Designing a nanobody against a Granulibacter bethesdensis cytosolic protein

The target, a cytosolic protein from Granulibacter bethesdensis: MASSPELTLEPLPPHLQDDYLRLAVREIGECLADLGRVLAQGAREDNVGTRGSIAAGLERAARHIRGEREVVR

The starting nanobody, numbered sequentially like the target: EVQLLESGGGLVQPGGSLRLSCAASGRTISDYTLAWFRQAPGKERELVSEITAFGRTRYADSVKGRFTISRDNSKNTLYLQMNSLKPEDTAVYYCNAKYYLGYNTYDYWGQGTLVTVSS

Here is the predicted structure of the unmutated complex.
């Protein structure tokens, strides 16, 4: 078992900012669709991980909108 | 605890196909995001493909149209169908299962299976 405890962010170079806005739009749309499926199921023990992954995707999209991205290690 | 075991790697000629499997044990992985990564000698590990709990997929550009990720939650197993293999696909392929709990992400990794594409 391993956990990923720390998130390091870097600013987007100007030439990538539009691309990352497009990625953010795509990711928000996908998260919304998955949240609709979760709503149809209801909040349950067996979708805690799924709800968490949706939240993580929304947080990533927010970083991209702010002009930031995670440093890949 | 989740334990992941890859299988299906081997030596194949360019243009050939392989199917990788990743059997999970210890916990049901239906609520996890699953992925394949690969690492060629001297290179950093890279994402190949990912599949979410609801079956949404994404692929690295270098493999789109040739590789297909799938999962069978009833068998607790992840798959990668690799078609039209190229020498640049040569790498150790790793199964990854990611669980999101609170503000934490927990990653589980297999030991890898070697794929060699050579004439």
């Amino acid at each position: 078992m391993a956990s990923s405890p720390e998130l390091t962010l870097e600013p987007l170079p100007p030439h990538l900012q539009d691309d990352y806005l497009r990625l953010a739009v795509r990711e928000i749309g996908e998260c919304l669709a998955d949240l609709g499926r979760v709503l149809a199921q209801g909040a349950r023990e067996d979708n805690v991980g799924t709800r968490g992954s949706i939240a993580a995707g929304l947080e990533r999209a927010a970083r991209h909108i702010r002009g930031e991205r995670e440093v890949v290690r | 605890e989740v334990q992941l075991l890859e299988s299906g790697g081997g030596l194949v000629q360019p243009g050939g196909s392989l199917r990788l499997s990743c059997a999970a044990s210890g916990r049901t992985i239906s609520d996890y995001t699953l992925a394949w990564f690969r690492q060629a000698p001297g290179k950093e590990r890279e994402l190949v493909s990912e599949i979410t709990a609801f079956g949404r997929t994404r692929y690295a550009d270098s493999v789109k149209g040739r590789f297909t990720i799938s999962r069978d939650n009833s068998k607790n197993t992840l798959y990668l169908q690799m078609n039209s293999l190229k020498p640049e696909d040569t790498a150790v392929y790793y199964c990854n299962a990611k669980y999101y709990l609170g503000y934490n992400t927990y990653d589980y990794w297999g030991q890898g299976t070697l794929v060699t594409v050579s004439s």

All structures and binding outcomes here come from computational prediction, not from measurement.

What happens when the binder's CDR1 takes the mutations Asp31 to Asn and Tyr32 to Phe? Prediction: computed binding goes down, and the starting design remains the incumbent, the best so far. Asp31 rests against target Asn47 and Gly49 and hydrogen-bonds to the backbone of Val48, Gly49 and Thr50. Asn trades these contacts for a bond to the Asp46 backbone, though it keeps one to Thr50 itself. Neither residue at binder position 32 makes steady contact.

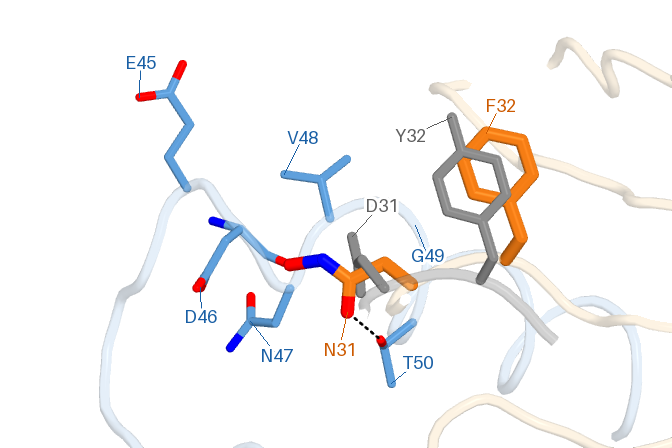
Asp31 to Asn and Tyr32 to Phe by target residues Glu45 through Thr50, with old side chains gray, new ones orange and the target blue. In every panel, a dashed line is a polar contact in that particular model; the text follows the consensus of the predictions, so the two can differ.

How does a candidate with Arg56 to Tyr in CDR2 and Thr105 to Tyr in CDR3 fare? Prediction: binding is much weaker, with no reliable placement. Arg56 lies against target Glu30 and forms a salt bridge with Asp34, which neutral Tyr cannot replace. Thr105 only grazes target Ser3 and Ser4, but added bulk there could also matter.

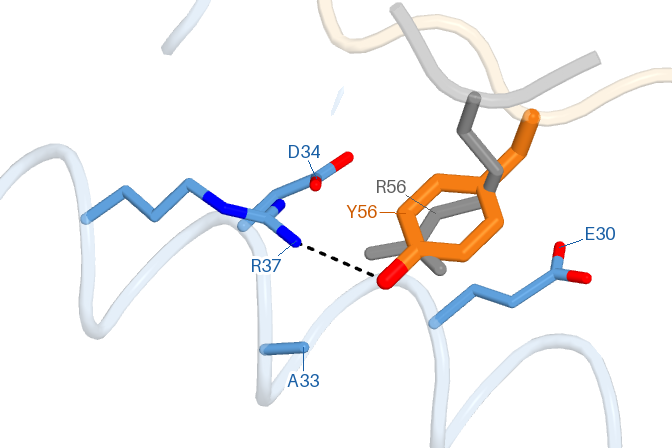
Arg56 to Tyr near target Glu30, Asp34 and Arg37.

What follows from Tyr99 to Val and Tyr100 to Glu in CDR3? Prediction: the modelled interface deteriorates sharply, leaving no dependable pose. Tyr99 covers target Gly49, and Tyr100 covers Gly52, Ser53 and Ala56. Such small residues expose a helix surface that probably suits broad rings better than a short branch or a charge.

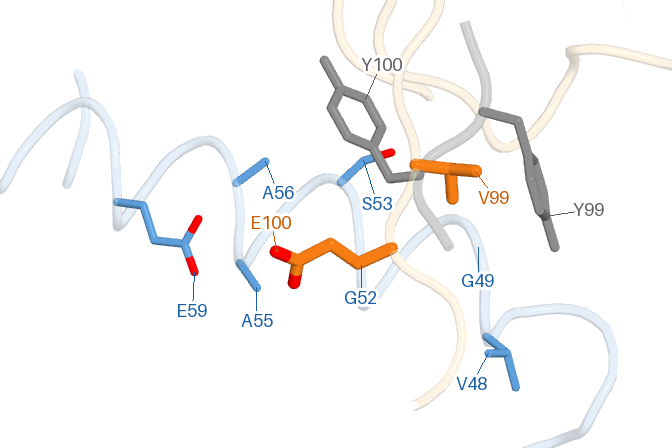
Tyr99 to Val and Tyr100 to Glu near target Gly49, Gly52, Ser53 and Ala56.

What does Tyr108 to Trp, at the end of CDR3, do alone? Prediction: computed binding is about the same, so the incumbent stays. Tyr touches target Met1, whereas Trp finds no steady partner, suggesting that this contact matters little.

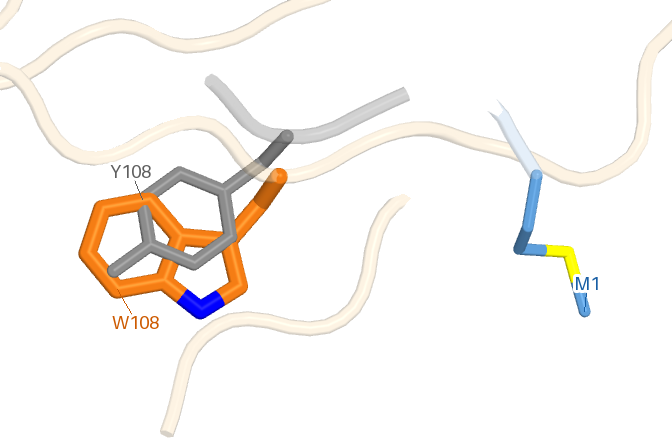
Tyr108 to Trp beside target Met1.

What about Asp31 to Ser, Thr52 to Asn in CDR2 and Tyr99 to Gly? Prediction: this candidate is strongly disfavored by the calculation, which cannot place it confidently. The mutations remove both the carboxylate and the ring that meet target Gly49, while Thr52 only brushes target Asp34. Their effects cannot be separated.

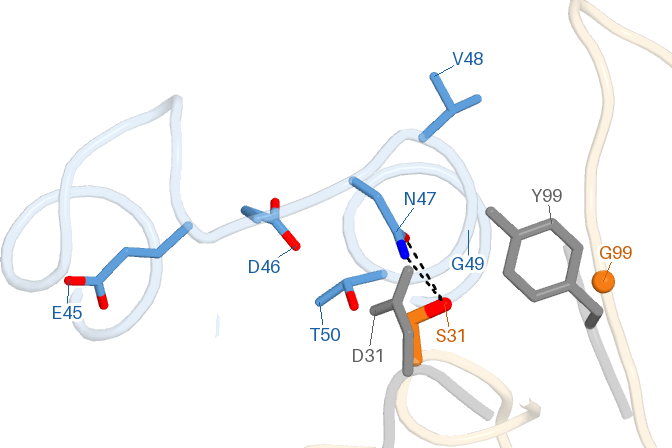
Asp31 to Ser and Tyr99 to Gly near target Asn47, Gly49 and Thr50.

How does CDR2 respond to Thr52 to Ser, Phe54 to Leu and Arg56 to Asp? Prediction: affinity is far lower, and the pose is uncertain. Phe54 spreads across target Asp34, Arg37, Val38, Gln41 and Thr50, which the smaller Leu may cover poorly. Asp56 would face target Glu30 and Asp34, plausibly turning attraction into repulsion.

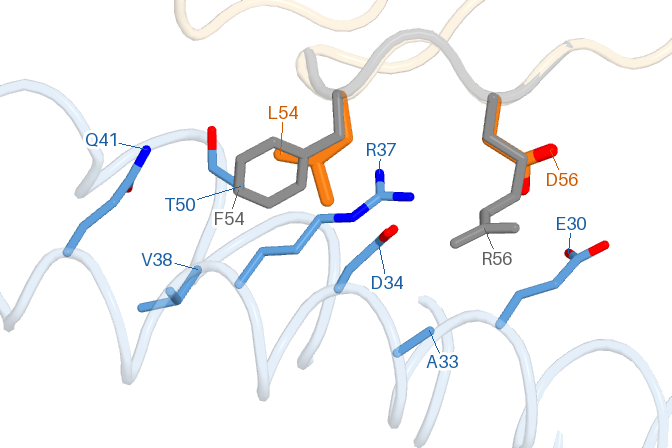
Phe54 to Leu and Arg56 to Asp, overlaid on the incumbent's pose, near target Glu30, Asp34 and Arg37.

What comes of pairing Ala53 to Pro in CDR2 with Tyr108 to Trp? Prediction: the modelled interface improves, and both mutations enter the new incumbent. Pro sits against target Thr50 as Ala did, Trp again lacks steady contact, and binder Arg58 now leans on target Arg60. Since Trp alone changed little, Pro probably supplies the gain, perhaps by stiffening the loop.

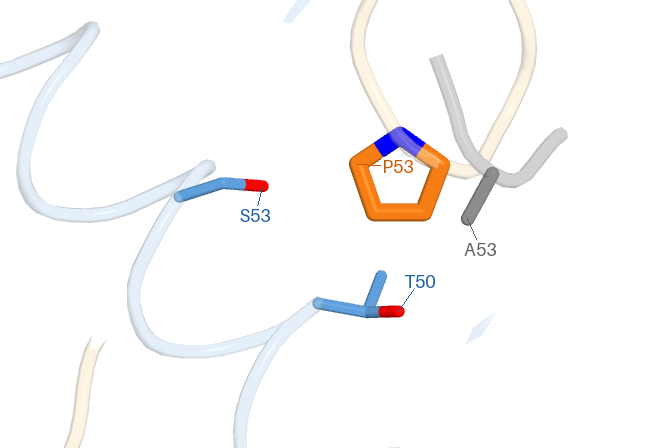
Ala53 to Pro beside target Thr50 and Ser53.

Where do Asp31 to Thr, Phe54 to Ala and Tyr100 to Thr lead? Prediction: computed binding goes down steeply, with no trustworthy arrangement. The binder gives up the carboxylate near target Thr50 and the rings over Val38 and Ala56. Shorter side chains probably leave those surfaces uncovered.

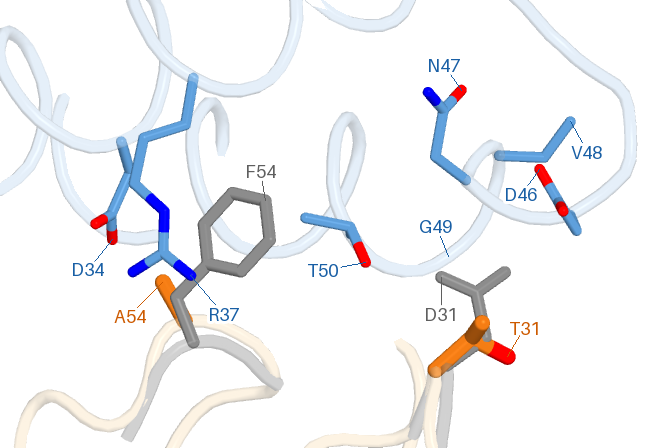
Asp31 to Thr and Phe54 to Ala, overlaid on the incumbent's pose, near target Asp34, Arg37 and Thr50.

What is the effect of Asp31 to Asn with Pro53 to Gln? Prediction: binding is much weaker. Asn keeps much of Asp's network, although one backbone bond moves from target Val48 to Asp46. Gln still touches target Thr50 and adds a hydrogen bond to Ser53. These contacts do not explain the drop; lost charge or loop rigidity might.

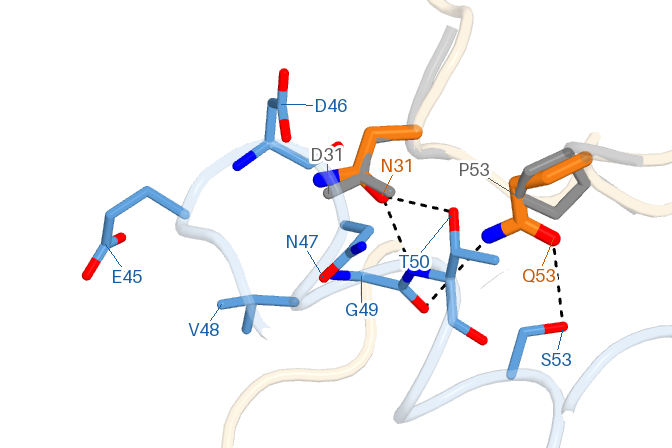
Asp31 to Asn and Pro53 to Gln near target Asp46, Thr50 and Ser53.

How does the single CDR2 mutation Arg58 to Tyr turn out? Prediction: affinity is far lower. Arg58 lies against target Arg60 despite their shared positive charge, while Tyr makes no steady contact. Arginines can stack their flat ends, so this pairing may be worth more than the repulsion costs.

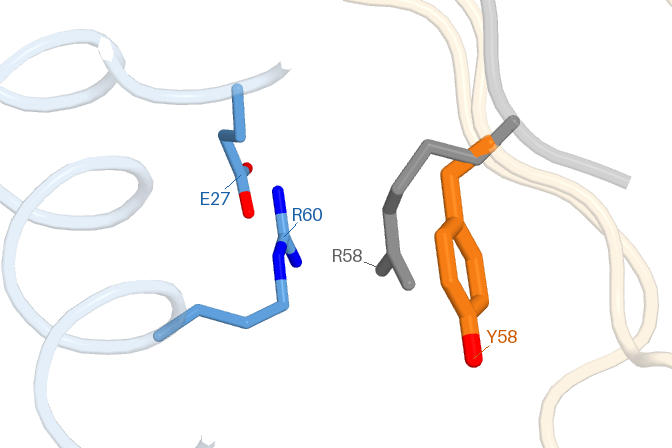
Arg58 to Tyr near target Glu27 and Arg60.

What if Asp31 to Leu joins Thr33 to His in CDR1 and Glu50 to Asp in CDR2? Prediction: the calculation heavily disfavors this candidate and finds no convincing pose. Leu's side chain cannot make Asp31's hydrogen bonds. Thr33 and Glu50 only skim target Ser53 and Arg60, respectively, but their replacement may contribute.

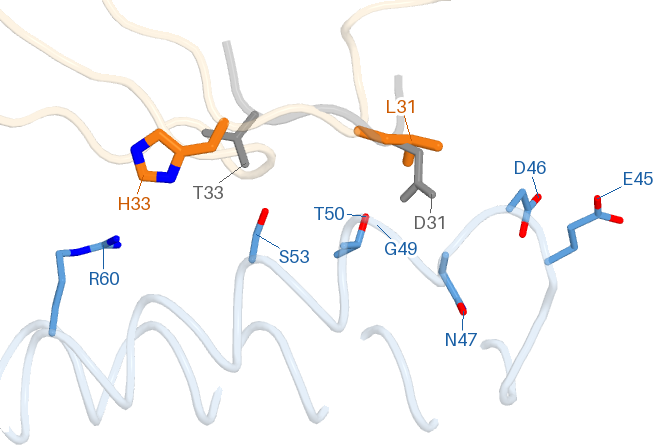
Asp31 to Leu and Thr33 to His near target Gly49, Thr50 and Ser53.

What does Asp31 to Trp do by itself? Prediction: the modelled interface deteriorates badly, and placement becomes unreliable. The target's helix begins around Val48, where exposed backbone NH groups would suit a small, negative hydrogen-bond acceptor. A bulky ring cannot play that role, and the other replacements tried here all lack the charge too.

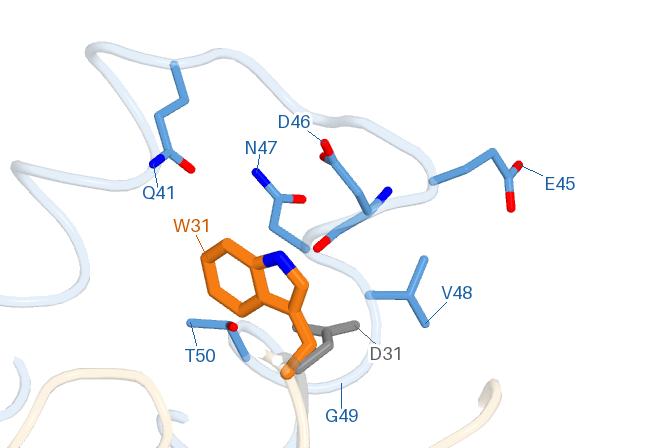
Asp31 to Trp, overlaid on the incumbent's pose, near target Asn47 through Thr50.

How do Thr52 to Pro, Pro53 to His and Phe54 to Leu work together? Prediction: computed binding goes far down, without a settled pose. Moving the proline may reshape CDR2, while His adds bulk near target Thr50 and Leu removes the ring beside Arg37 and Val38. Any of these could be responsible.

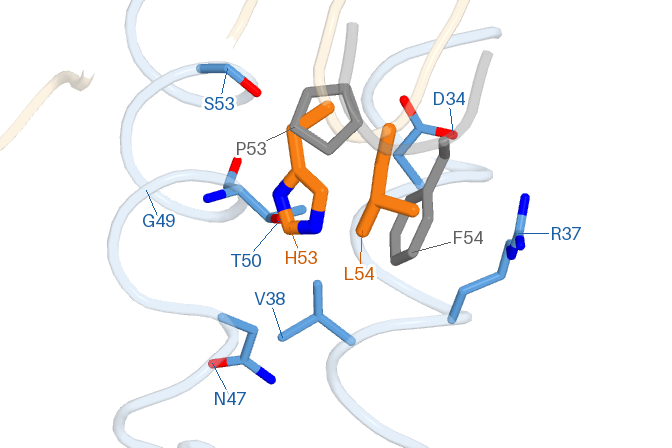
Pro53 to His and Phe54 to Leu, overlaid on the incumbent's pose, near target Arg37, Val38 and Thr50.

What results from Thr33 to Gln, Thr52 to Ala and, in CDR3, Asp107 to Ser? Prediction: affinity is higher, and this candidate becomes the incumbent. Gln hydrogen-bonds to target Ser53, Ala loses Thr's faint contacts, and Ser grazes target Ala2 where Asp had no partner. Binder Arg56 gains a salt bridge to target Glu27, and framework Phe37 meets target Val72, though binder Asp31 loses part of its network. No single mutation can be credited.

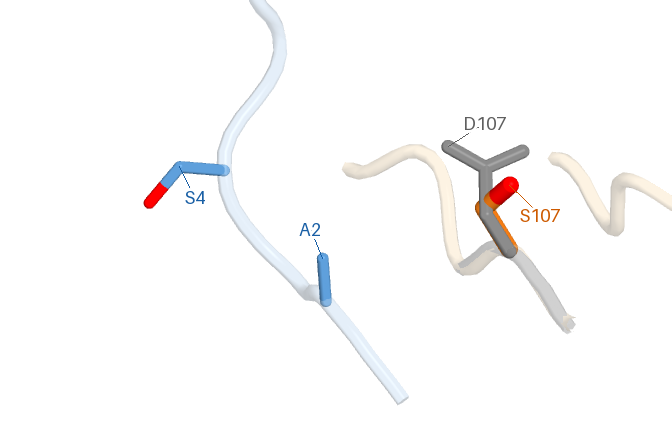
Asp107 to Ser near target Ala2 and Ser4.

What about Pro53 to Leu, Tyr99 to Asn and Tyr106 to Phe in CDR3? Prediction: binding is far weaker, and the candidate cannot be placed reliably. Leu frees the backbone beside target Thr50, and Asn removes the ring over Gly49. Both seem likelier causes than the hydroxyl lost from Tyr106, which only brushes target Ala2.

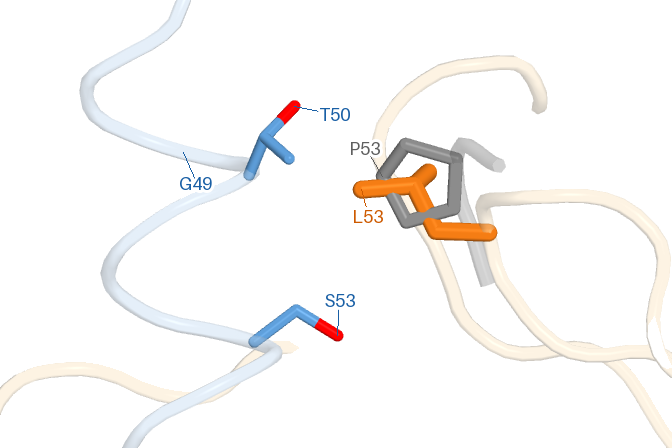
Pro53 to Leu near target Gly49, Thr50 and Ser53.

How does the binder take Arg56 to Lys, Thr105 to Ser and Ser107 to Thr? Prediction: computed binding drops sharply, with no clear pose. Arg56 bridges target Glu27 and Asp34, lies along Glu30 and Cys31, and hydrogen-bonds to the Ser53 backbone. Lys keeps the charge but may be unable to span these partners. The other mutations alter light contacts near the target's N-terminus.

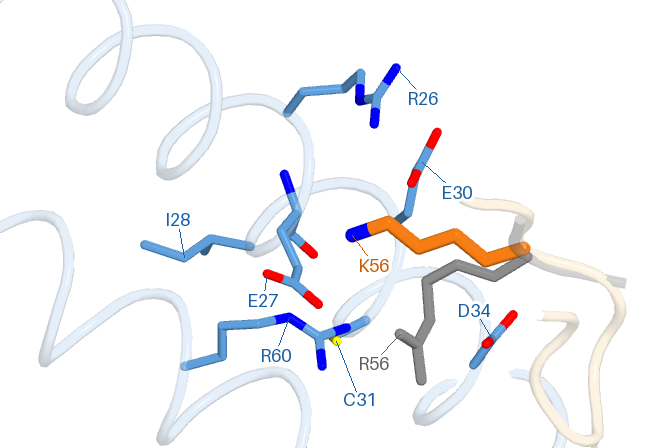
Arg56 to Lys, overlaid on the incumbent's pose, near target Glu27, Glu30 and Asp34.

What happens with Phe54 to Asn and Tyr100 to Gly? Prediction: the modelled interface deteriorates severely, and no arrangement is dependable. One ring leaves the target patch around Val38, and the other leaves Gly52, Ser53 and Ala56. A small amide and a bare backbone probably bury too little surface.

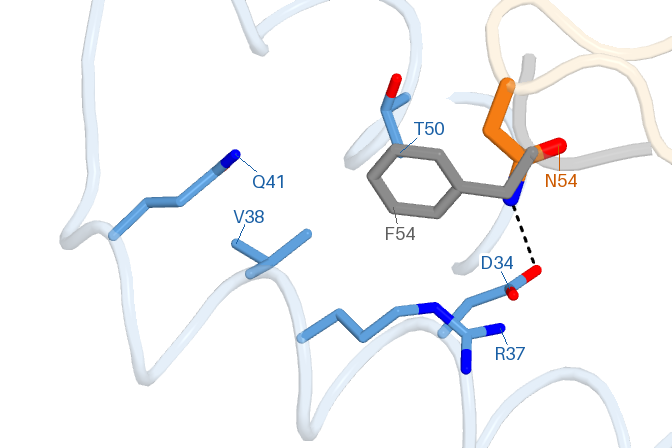
Phe54 to Asn near target Asp34, Arg37, Val38 and Thr50.

What does Gln33 to Thr, restoring the original residue, do? Prediction: binding is stronger, making this the incumbent. The hydrogen bond to target Ser53 fades to a light touch, but binder Asp31 regains its contact with target Asn47 and its bonds to the Val48 and Thr50 backbone. That network appears more valuable, and the earlier gain evidently came from Ala52, Ser107 or both.

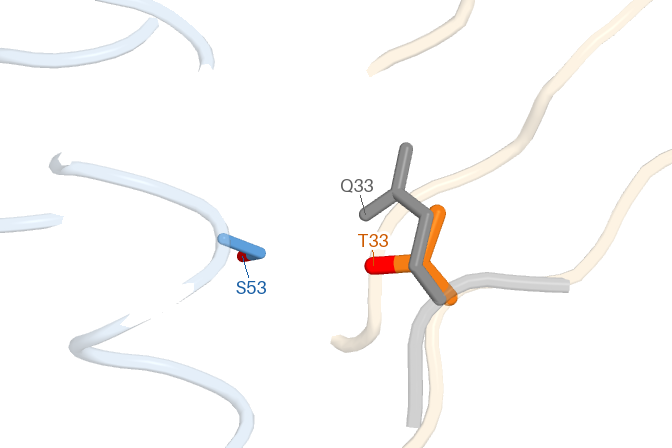
Gln33 to Thr beside target Ser53.

How do Pro53 to Ser, Phe54 to Ile and Arg58 to Ser fare? Prediction: affinity is much lower, and the pose shifts. Binder Ser53 hydrogen-bonds to target Thr50, but Ile loses Phe's contacts with Val38 and Thr50, and Ser58 does not engage target Arg60. Framework packing against target Val72 and Arg73 is also lost.

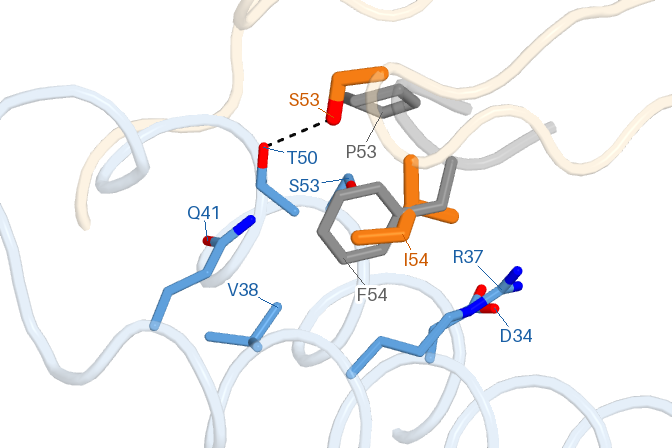
Pro53 to Ser and Phe54 to Ile near target Asp34, Arg37, Val38 and Thr50.

The best design overall carries Thr52 to Ala, Ala53 to Pro, Asp107 to Ser and Tyr108 to Trp. Its predicted binding is far stronger than the start's, and its interface is confidently modelled: EVQLLESGGGLVQPGGSLRLSCAASGRTISDYTLAWFRQAPGKERELVSEIAPFGRTRYADSVKGRFTISRDNSKNTLYLQMNSLKPEDTAVYYCNAKYYLGYNTYSWWGQGTLVTVSS

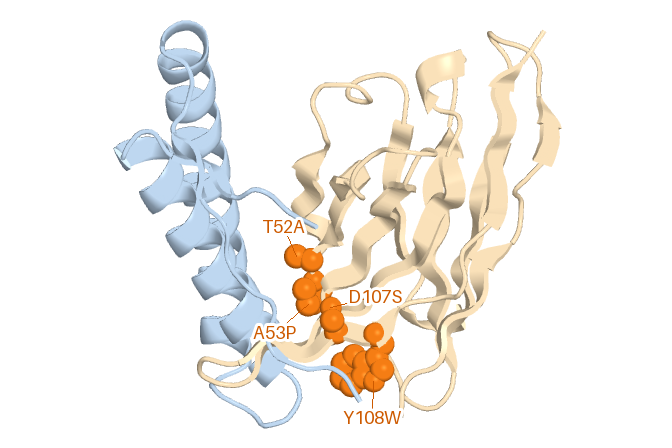
The final complex, with the target pale blue, the binder pale orange and side chains that differ from the start as orange spheres.

The predictions favor a binder with Asp31 at the start of the target helix around Val48, Gly49 and Thr50, and a compact, rigid Pro53 against target Thr50. They favor aromatic cover, from Phe54 near target Arg37 and Val38 and from Tyr99 and Tyr100 over the helix's small residues. Binder Arg56 suits target Glu27 and Asp34, while binder Arg58 and Glu50 meet target Arg60. Framework Phe37, Glu44 and Leu47 add contacts with the target's Val72 and Arg73 tail.

Small residues at binder positions 52 and 107 are favored as a pair, and position 108 accepts Tyr or Trp. The calculations argue against replacing Asp31 or either arginine, shrinking the central rings, or lengthening Thr33 to Gln for a hydrogen bond. The evidence for the rings and Arg56 is less direct, since they only ever changed alongside other residues.